# Designing a minibinder for a gamma-butyrobetaine hydroxylase-like N-terminal domain

This site posed a problem of mixed chemistry: a binder had to satisfy the backbone hydrogen-bonding groups of an exposed strand, cover a neighbouring patch of proline and aromatic rings, and accommodate charged side chains around both. The target was a gamma-butyrobetaine hydroxylase-like N-terminal domain-containing protein from Chloroflexota.

Target sequence: MSMTNKVRPTHVTADRERRVVIIQWSDGRECSYSFAGLRAVCPCVLCQGGHALMGRPADRLLLAKSQNDALNLDAATPVGSYAVQFAWNDGHDSGIYTWDYLYEAGL

Starting design, a 90-residue minibinder: QNLHYASYKDIRKFSKKELKIFIKYVFKYLGIEKSEKFIDKLTDYVFEFAKNNKEVTKKDVKRIAKKFGMSEDDMSYVLGIPNFELTVIN

Folding the sequences together gives this model.
Amino acid sequence: MSMTNKVRPTHVTADRERRVVIIQWSDGRECSYSFAGLRAVCPCVLCQGGHALMGRPADRLLLAKSQNDALNLDAATPVGSYAVQFAWNDGHDSGIYTWDYLYEAGL
Amino acid sequence: QNLHYASYKDIRKFSKKELKIFIKYVFKYLGIEKSEKFIDKLTDYVFEFAKNNKEVTKKDVKRIAKKFGMSEDDMSYVLGIPNFELTVIN
């Protein structure tokens, strides 16, 4: 059992039928993130500009309210132990979502 | 130097100096307090491991974590290996 206080994912489910990512966290929380919401809050430099470099938290309203019926997930790729990279069917794949970013976004 | 995101593949390319900086970053991120001597020993070990091993396995993570008295979860961050299950539903 980990002796640190840092929350980490235990299971990440990308459900392309429901168009959600479901993350089970080490503190027992389960968070659901719509694909549209994740795309809308993409933390990459192209989506956020200078704000991406400041480490700002996700806009939770934007995450919750975004709708995009055409958007689906092409791939999810772990990035070391820190993050996951999502590739979207709109061709955008530059977003690296840290677990801190996702955990805070799901609060 | 892009030391803020590293997989094991990236770690294998680090100089010893870069690896020490990375391990210090991981420890700060995880809230781990260890002496400079501990960090130097871990850096030396991981540097030699990465030099001699093209891949790292979960069995390696377990063995190295035990050697240094660290949790497997914490050591997975040091070695840049995912420590979660990923499932895709079509």

All structures and binding changes described here came from computation on predicted interfaces, and none was measured.

In the starting model, binder residues E85 to I89 formed a strand alongside target T10 to R16. The preceding binder loop set F84 among target P9, P78 and W99, while the binder's helices reached target K6, R8 and Y82. Each variant was made from the best design up to that point, called the working design, and compared with it. Residues belong to the binder unless marked as the target's.

## 1. S7T

S7T was predicted to bind much more tightly than the starting design. In this loop, serine had only grazed target G80, whereas threonine rested against target V79. Its extra methyl group probably supplied a nonpolar surface suited to the valine. The gain came despite the loss of a salt bridge between D74 and target R8, and the variant became the working design.

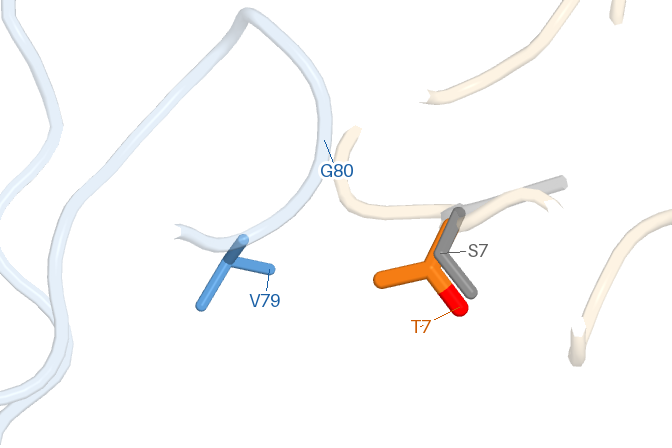
S7T near target V79 and G80, with the old side chain in gray, the new one in orange and target residues in blue. Each close-up shows one of several predicted models, with close polar atoms joined by dashes; some don't hold up in repeat predictions, and the text doesn't count them.

## 2. I81A

I81A scored about level with the working design and was not kept. The backbone of this loop residue had hydrogen-bonded to target S81, but alanine merely brushed target G80 and S81. Elsewhere, L86 lost its packing against target A76 and P78, while Y5, T7 and L30 gained contacts, which may have compensated. The bulk of isoleucine appeared dispensable.

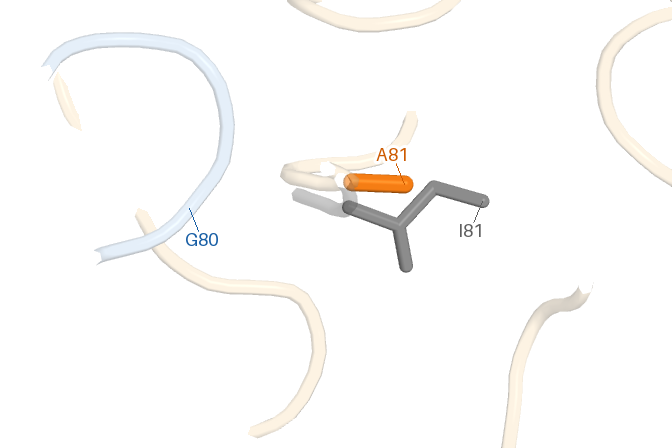
I81A beside target G80.

## 3. L30Q

L30Q was a much poorer predicted binder, so leucine stayed. In the second helix, leucine had skimmed target T4 and K6, and glutamine lay just as lightly against target N5 and K6. However, neighbouring Y29 lost both its contact with target K6 and its hydrogen bond to target D100. Leucine may have helped position the helix in a way that a polar side chain could not.

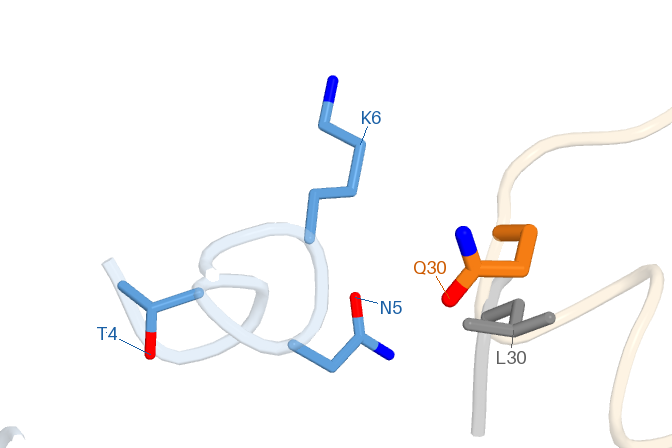
L30Q with target T4, N5 and K6.

## 4. F22V+L30E

F22V+L30E scored far below the working design and was dropped. Both original residues sat in the second helix and made only marginal contact, F22 with target Y82 and L30 with target T4 and K6. The variant could not be placed reliably on the target. Shrinking one hydrophobic residue and charging another may have disturbed the binder's own packing, though their effects were not separated.

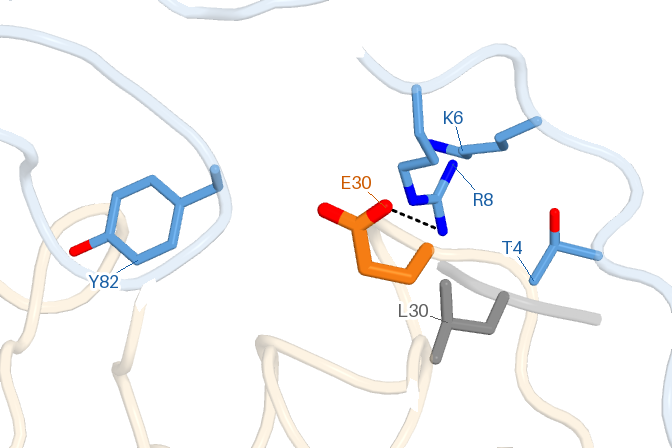
L30E with target T4, K6, R8 and Y82.

## 5. Y77S

With Y77S, the binder was predicted to bind far more weakly, and tyrosine was retained. From the fifth helix, Y77 had lain against target S81 and Y82. Serine kept a hydroxyl but lacked the ring's reach and broad surface, which plausibly explained the loss. No dependable model of the new complex emerged to confirm this.

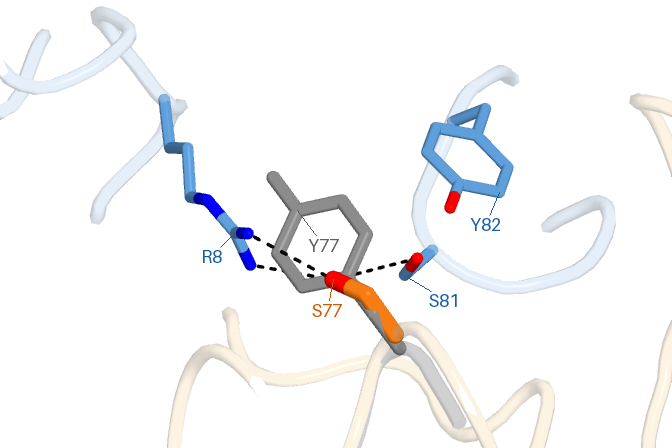
Y77S near target R8, S81 and Y82.

## 6. P82N

P82N was a poorer predicted binder and was set aside. The loop proline had rested on target P78. Asparagine preserved that contact and added hydrogen bonds to target W99 and the backbone of target V79, G80 and A83. Meanwhile, Y29 and Y77 lost their packing against target Y82, and I81 lost its bond to target S81. The new bonds may not have repaid the cost of stripping water from an amide and loosening a loop that proline had stiffened.

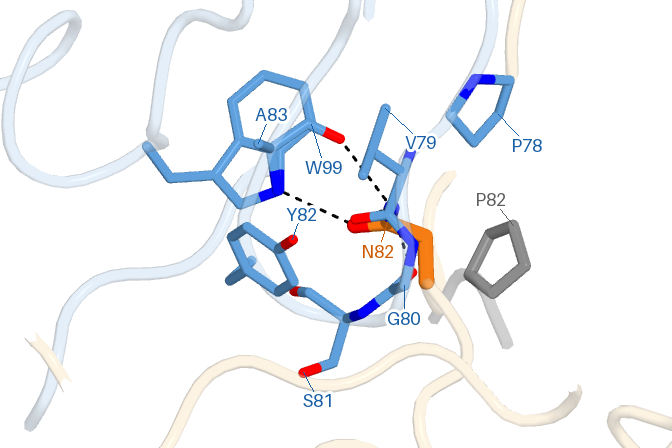
P82N among target P78 to A83 and W99.

## 7. I81S

I81S scored below the working design, which stayed unchanged. Like alanine, the new serine lost the backbone hydrogen bond to target S81 and made only glancing contact there. Since alanine had been tolerated, neither that lost bond nor smaller size explained the decline. The polar hydroxyl was a possible cause.

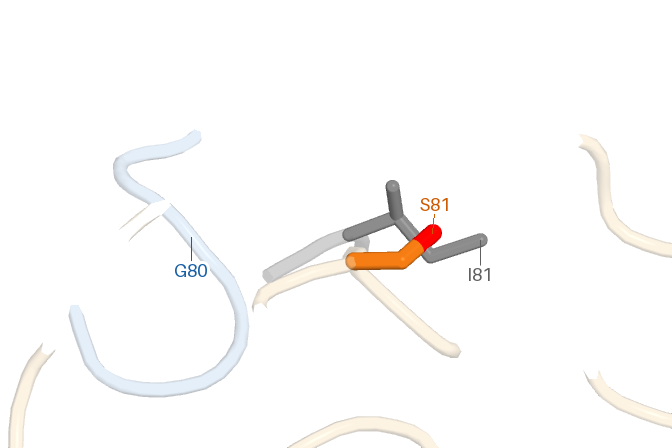
I81S beside target G80.

## 8. T87R

T87R was predicted to bind more tightly and joined S7T in the working design. This strand position kept its backbone pairing with target V12 and A14, and arginine added both packing and a hydrogen bond to target T13. Its long aliphatic stem and polar tip probably suited a threonine, which offers a methyl and a hydroxyl. Nearby, F84 exchanged contact with target V12 for target S81.

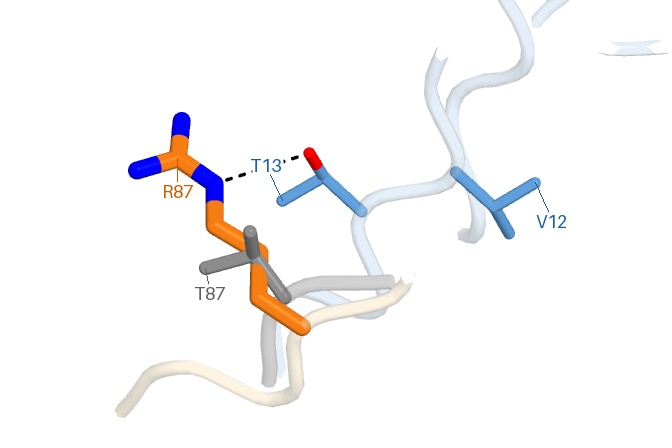
T87R with target V12 and T13.

## 9. G69Y

G69Y left predicted binding essentially unchanged and was not adopted. Neither residue at this loop position made a lasting contact with the target, so the added ring apparently had nothing to cover. Among several shifts elsewhere, D73 traded its salt bridge with target R8 for a backbone hydrogen bond to the same residue.

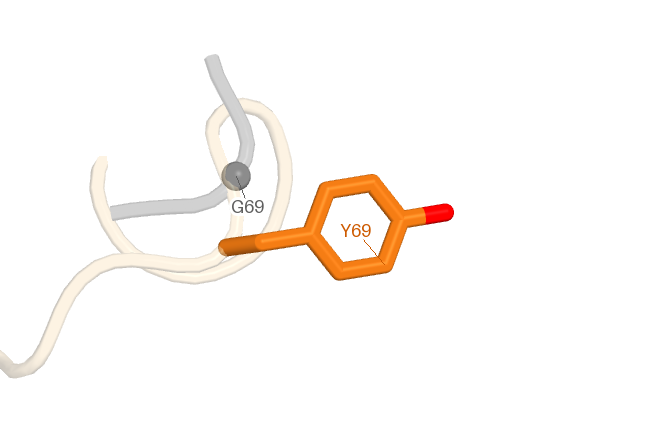
G69Y, with no target residue close enough to be drawn.

## 10. G31D+D74E

G31D+D74E was a better predicted binder, and both mutations were carried forward. In the loop after the second helix, glycine had made no consistent contact, while aspartate just reached target N5. In the fifth helix, glutamate kept the hydrogen bond that D74 had made to target S2 and also packed against it, perhaps through its extra methylene. Either mutation, or both, could have produced the gain.

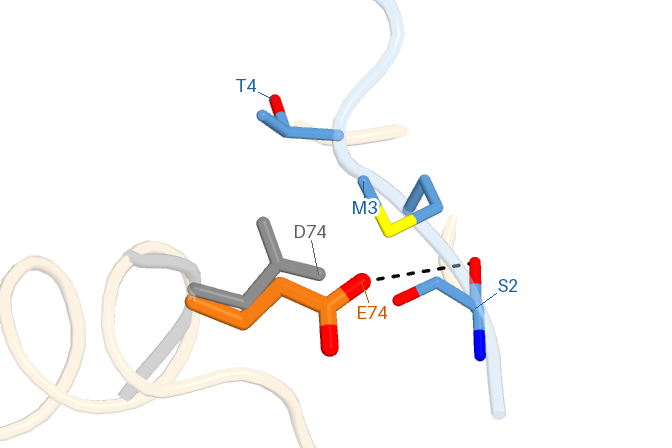
D74E with target S2, M3 and T4.

## 11. D73V+I89R

D73V+I89R scored far below the working design and was discarded. In the fifth helix, valine still touched target R8 but could not reproduce the salt bridge of D73. At the strand's end, arginine preserved the packing of I89 against target T13 and D15, along with its backbone pairing. Contacts from T7 to target V79 and hydrogen bonds from E74 and I81 also disappeared. The lost charge pair was a plausible cause, but I89R could not be cleared.

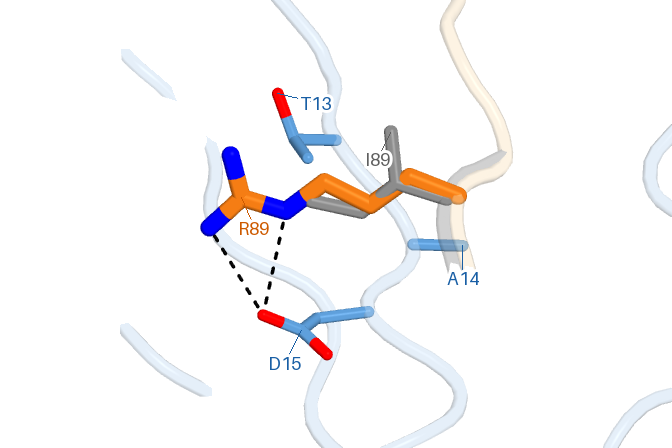
I89R alongside target T13, A14 and D15.

## 12. D73Q

D73Q was predicted to bind much more weakly, so aspartate remained. D73 had packed against target R8 and paired with its charge, whereas the glutamine variant yielded no trustworthy arrangement. Together with the valine-containing variant, this suggested a preference for a short, acidic side chain. The salt bridge was probably not the whole explanation, since G69Y had lost it without penalty while keeping the aspartate.

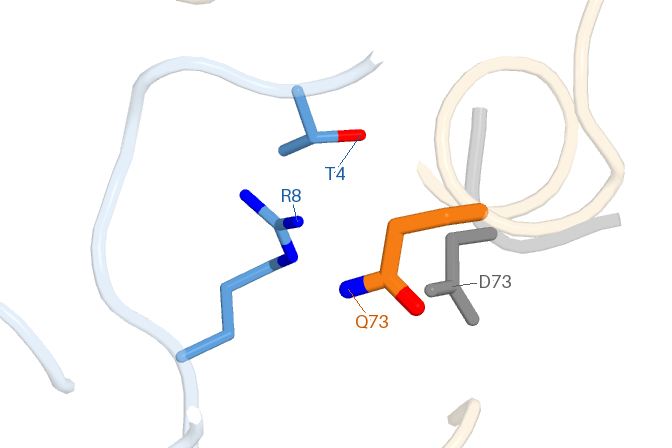
D73Q near target T4 and R8.

## 13. M70L

M70L was neither a better nor a poorer predicted binder, and methionine was kept. Neither side chain engaged the target steadily from this loop. E74 gave up its contacts with target S2 and, along with S71, met target M3 instead. The target's N-terminal tail therefore seemed to allow more than one comparable arrangement.

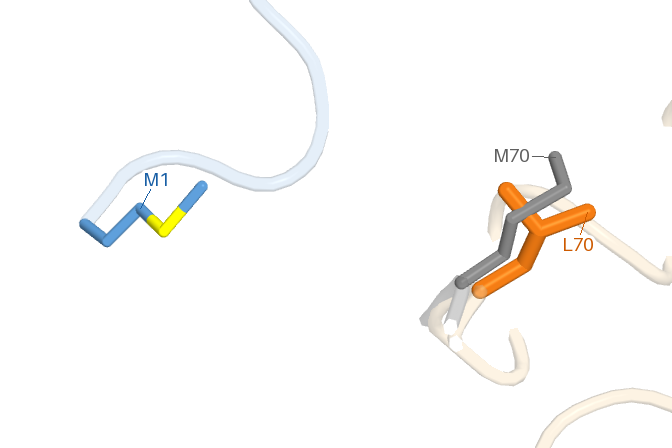
M70L with target M1.

## 14. V88Y

V88Y made a far poorer predicted binder and was rejected. Valine had sat in the paired strand against target A14 and R16, and with tyrosine the binder's placement became uncertain. A compact, beta-branched residue favours strand geometry, and the much larger ring may not have fitted this space.

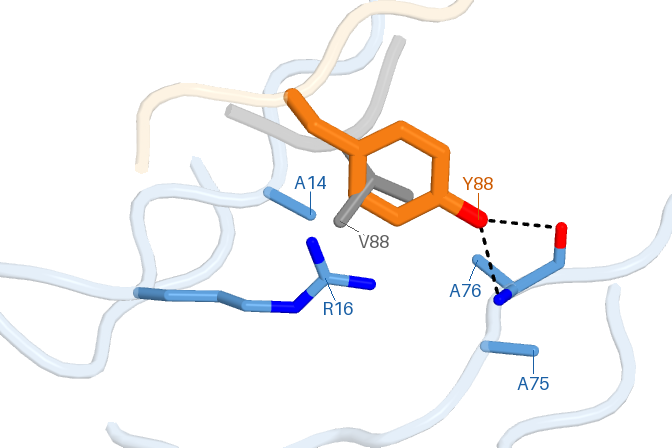
V88Y among target A14, R16, A75 and A76.

## 15. Y29M+F84R

Y29M+F84R was predicted to bind far more weakly and went no further. From the second helix, Y29 had contacted target K6 and Y82 and hydrogen-bonded to target D100. From its loop, F84 had nestled among target P9, T10, P78, S81 and W99. The new contacts could not be modelled reliably. Removing the tyrosine's ring and hydroxyl, or putting a charge into a largely nonpolar hollow, could each have been costly.

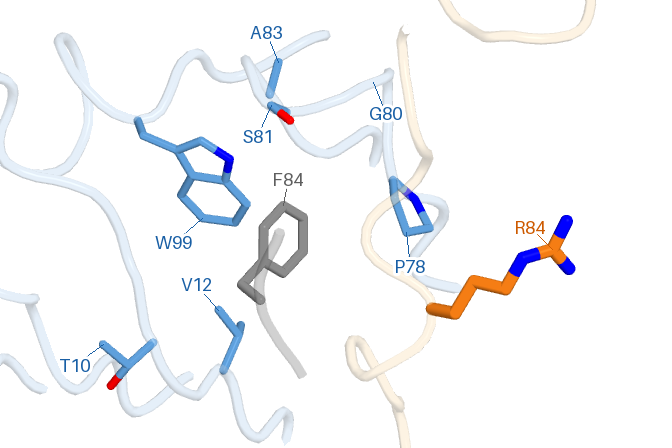
F84R, with the variant laid onto the earlier design's pose, among target residues including T10, V12, P78 and W99.

## 16. I81N+N90R

I81N+N90R scored far below the working design, and neither mutation was kept. In the loops flanking the strand, I81 had made backbone hydrogen bonds to target S81, and N90 had hydrogen-bonded to target R16. The variant had no well-defined bound position. Arginine may have been repelled by target R16, while a polar residue at binder position 81 echoed I81S, but neither effect was isolated.

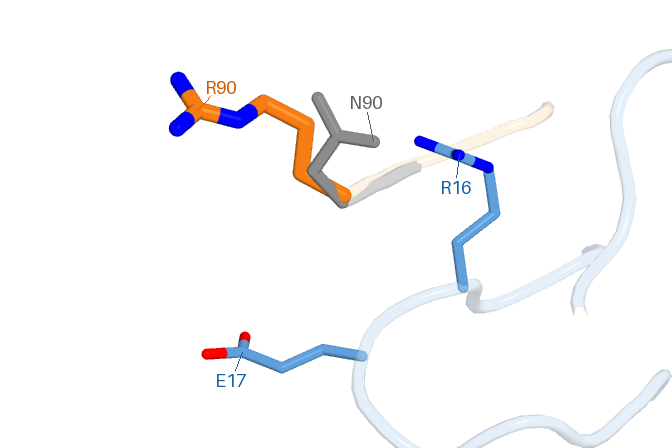
N90R near target R16 and E17.

## 17. E33K

E33K scored much the same as the working design and was not taken up. This loop residue had no persistent target contact before or after the mutation. Its charge probably faced solvent, where reversal mattered little.

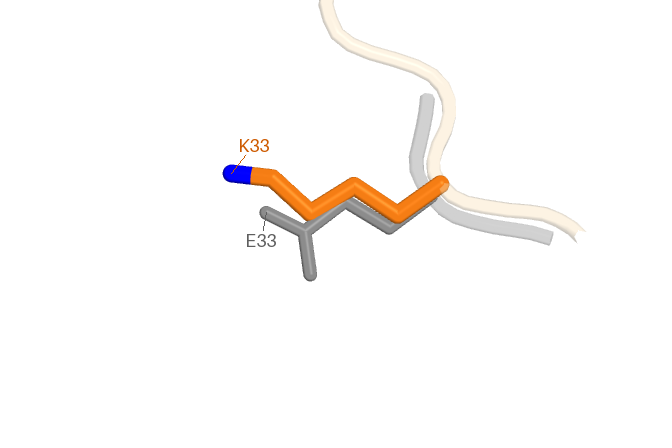
E33K, with no target residue near enough to be shown.

## 18. Y5M+P82H

Y5M+P82H was predicted to bind more weakly and was not retained. In the N-terminal loop, Y5 had spanned target Y82, I96 and T98, whereas methionine reached only target Y82. Histidine kept the proline's contact with target P78 and added a backbone hydrogen bond to target G80, but I81 lost its backbone pairing with target S81. The loop change resembled P82N, although reduced coverage at position 5 could equally have contributed.

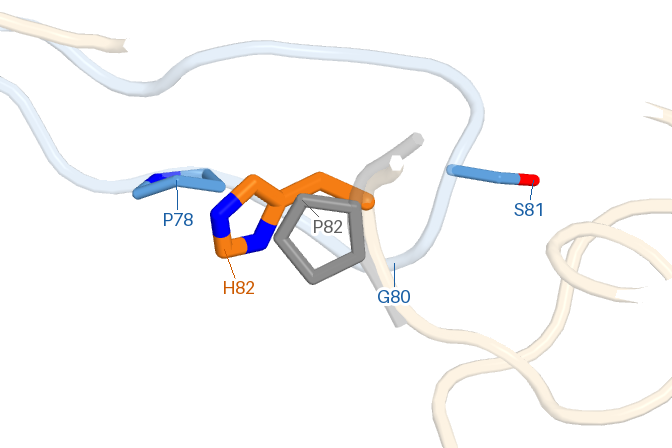
P82H with target P78, G80 and S81.

## The final design and what the target favours

The best design was the one reached in variant 10, carrying S7T+G31D+D74E+T87R. It was predicted to bind much more tightly than the start, and its interface was modelled with confidence.

Final sequence: QNLHYATYKDIRKFSKKELKIFIKYVFKYLDIEKSEKFIDKLTDYVFEFAKNNKEVTKKDVKRIAKKFGMSEDEMSYVLGIPNFELRVIN

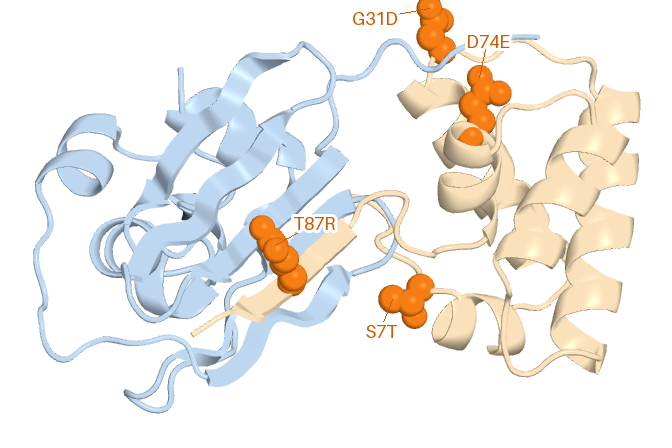
The whole final complex, with the target in pale blue, the binder in pale orange and side chains that differ from the start as orange spheres.

The predictions favoured a binder strand at positions 85 to 89 paired with target T10 to R16, with arginine at 87 against target T13 and compact valine at 88. Around target P78, V79, Y82 and W99, they favoured threonine at binder position 7, proline at 82 and tyrosine at 77. The aromatic Y5, Y29 and F84 also carried the modelled interface, though each was changed only alongside another mutation. Toward the target's N-terminus, they preferred aspartate at 73 facing target R8, hydrophobic leucine at 30, and the acidic D31 and E74 taken as a pair.

Binder positions 33, 69 and 70 were indifferent to the mutations tried, and 81 accepted alanine. The predictions argued against polar replacements at 30 and 81, a bulky ring at 88, removal of the ring at 77 or the acid at 73, and giving up the proline at 82 for extra hydrogen bonds.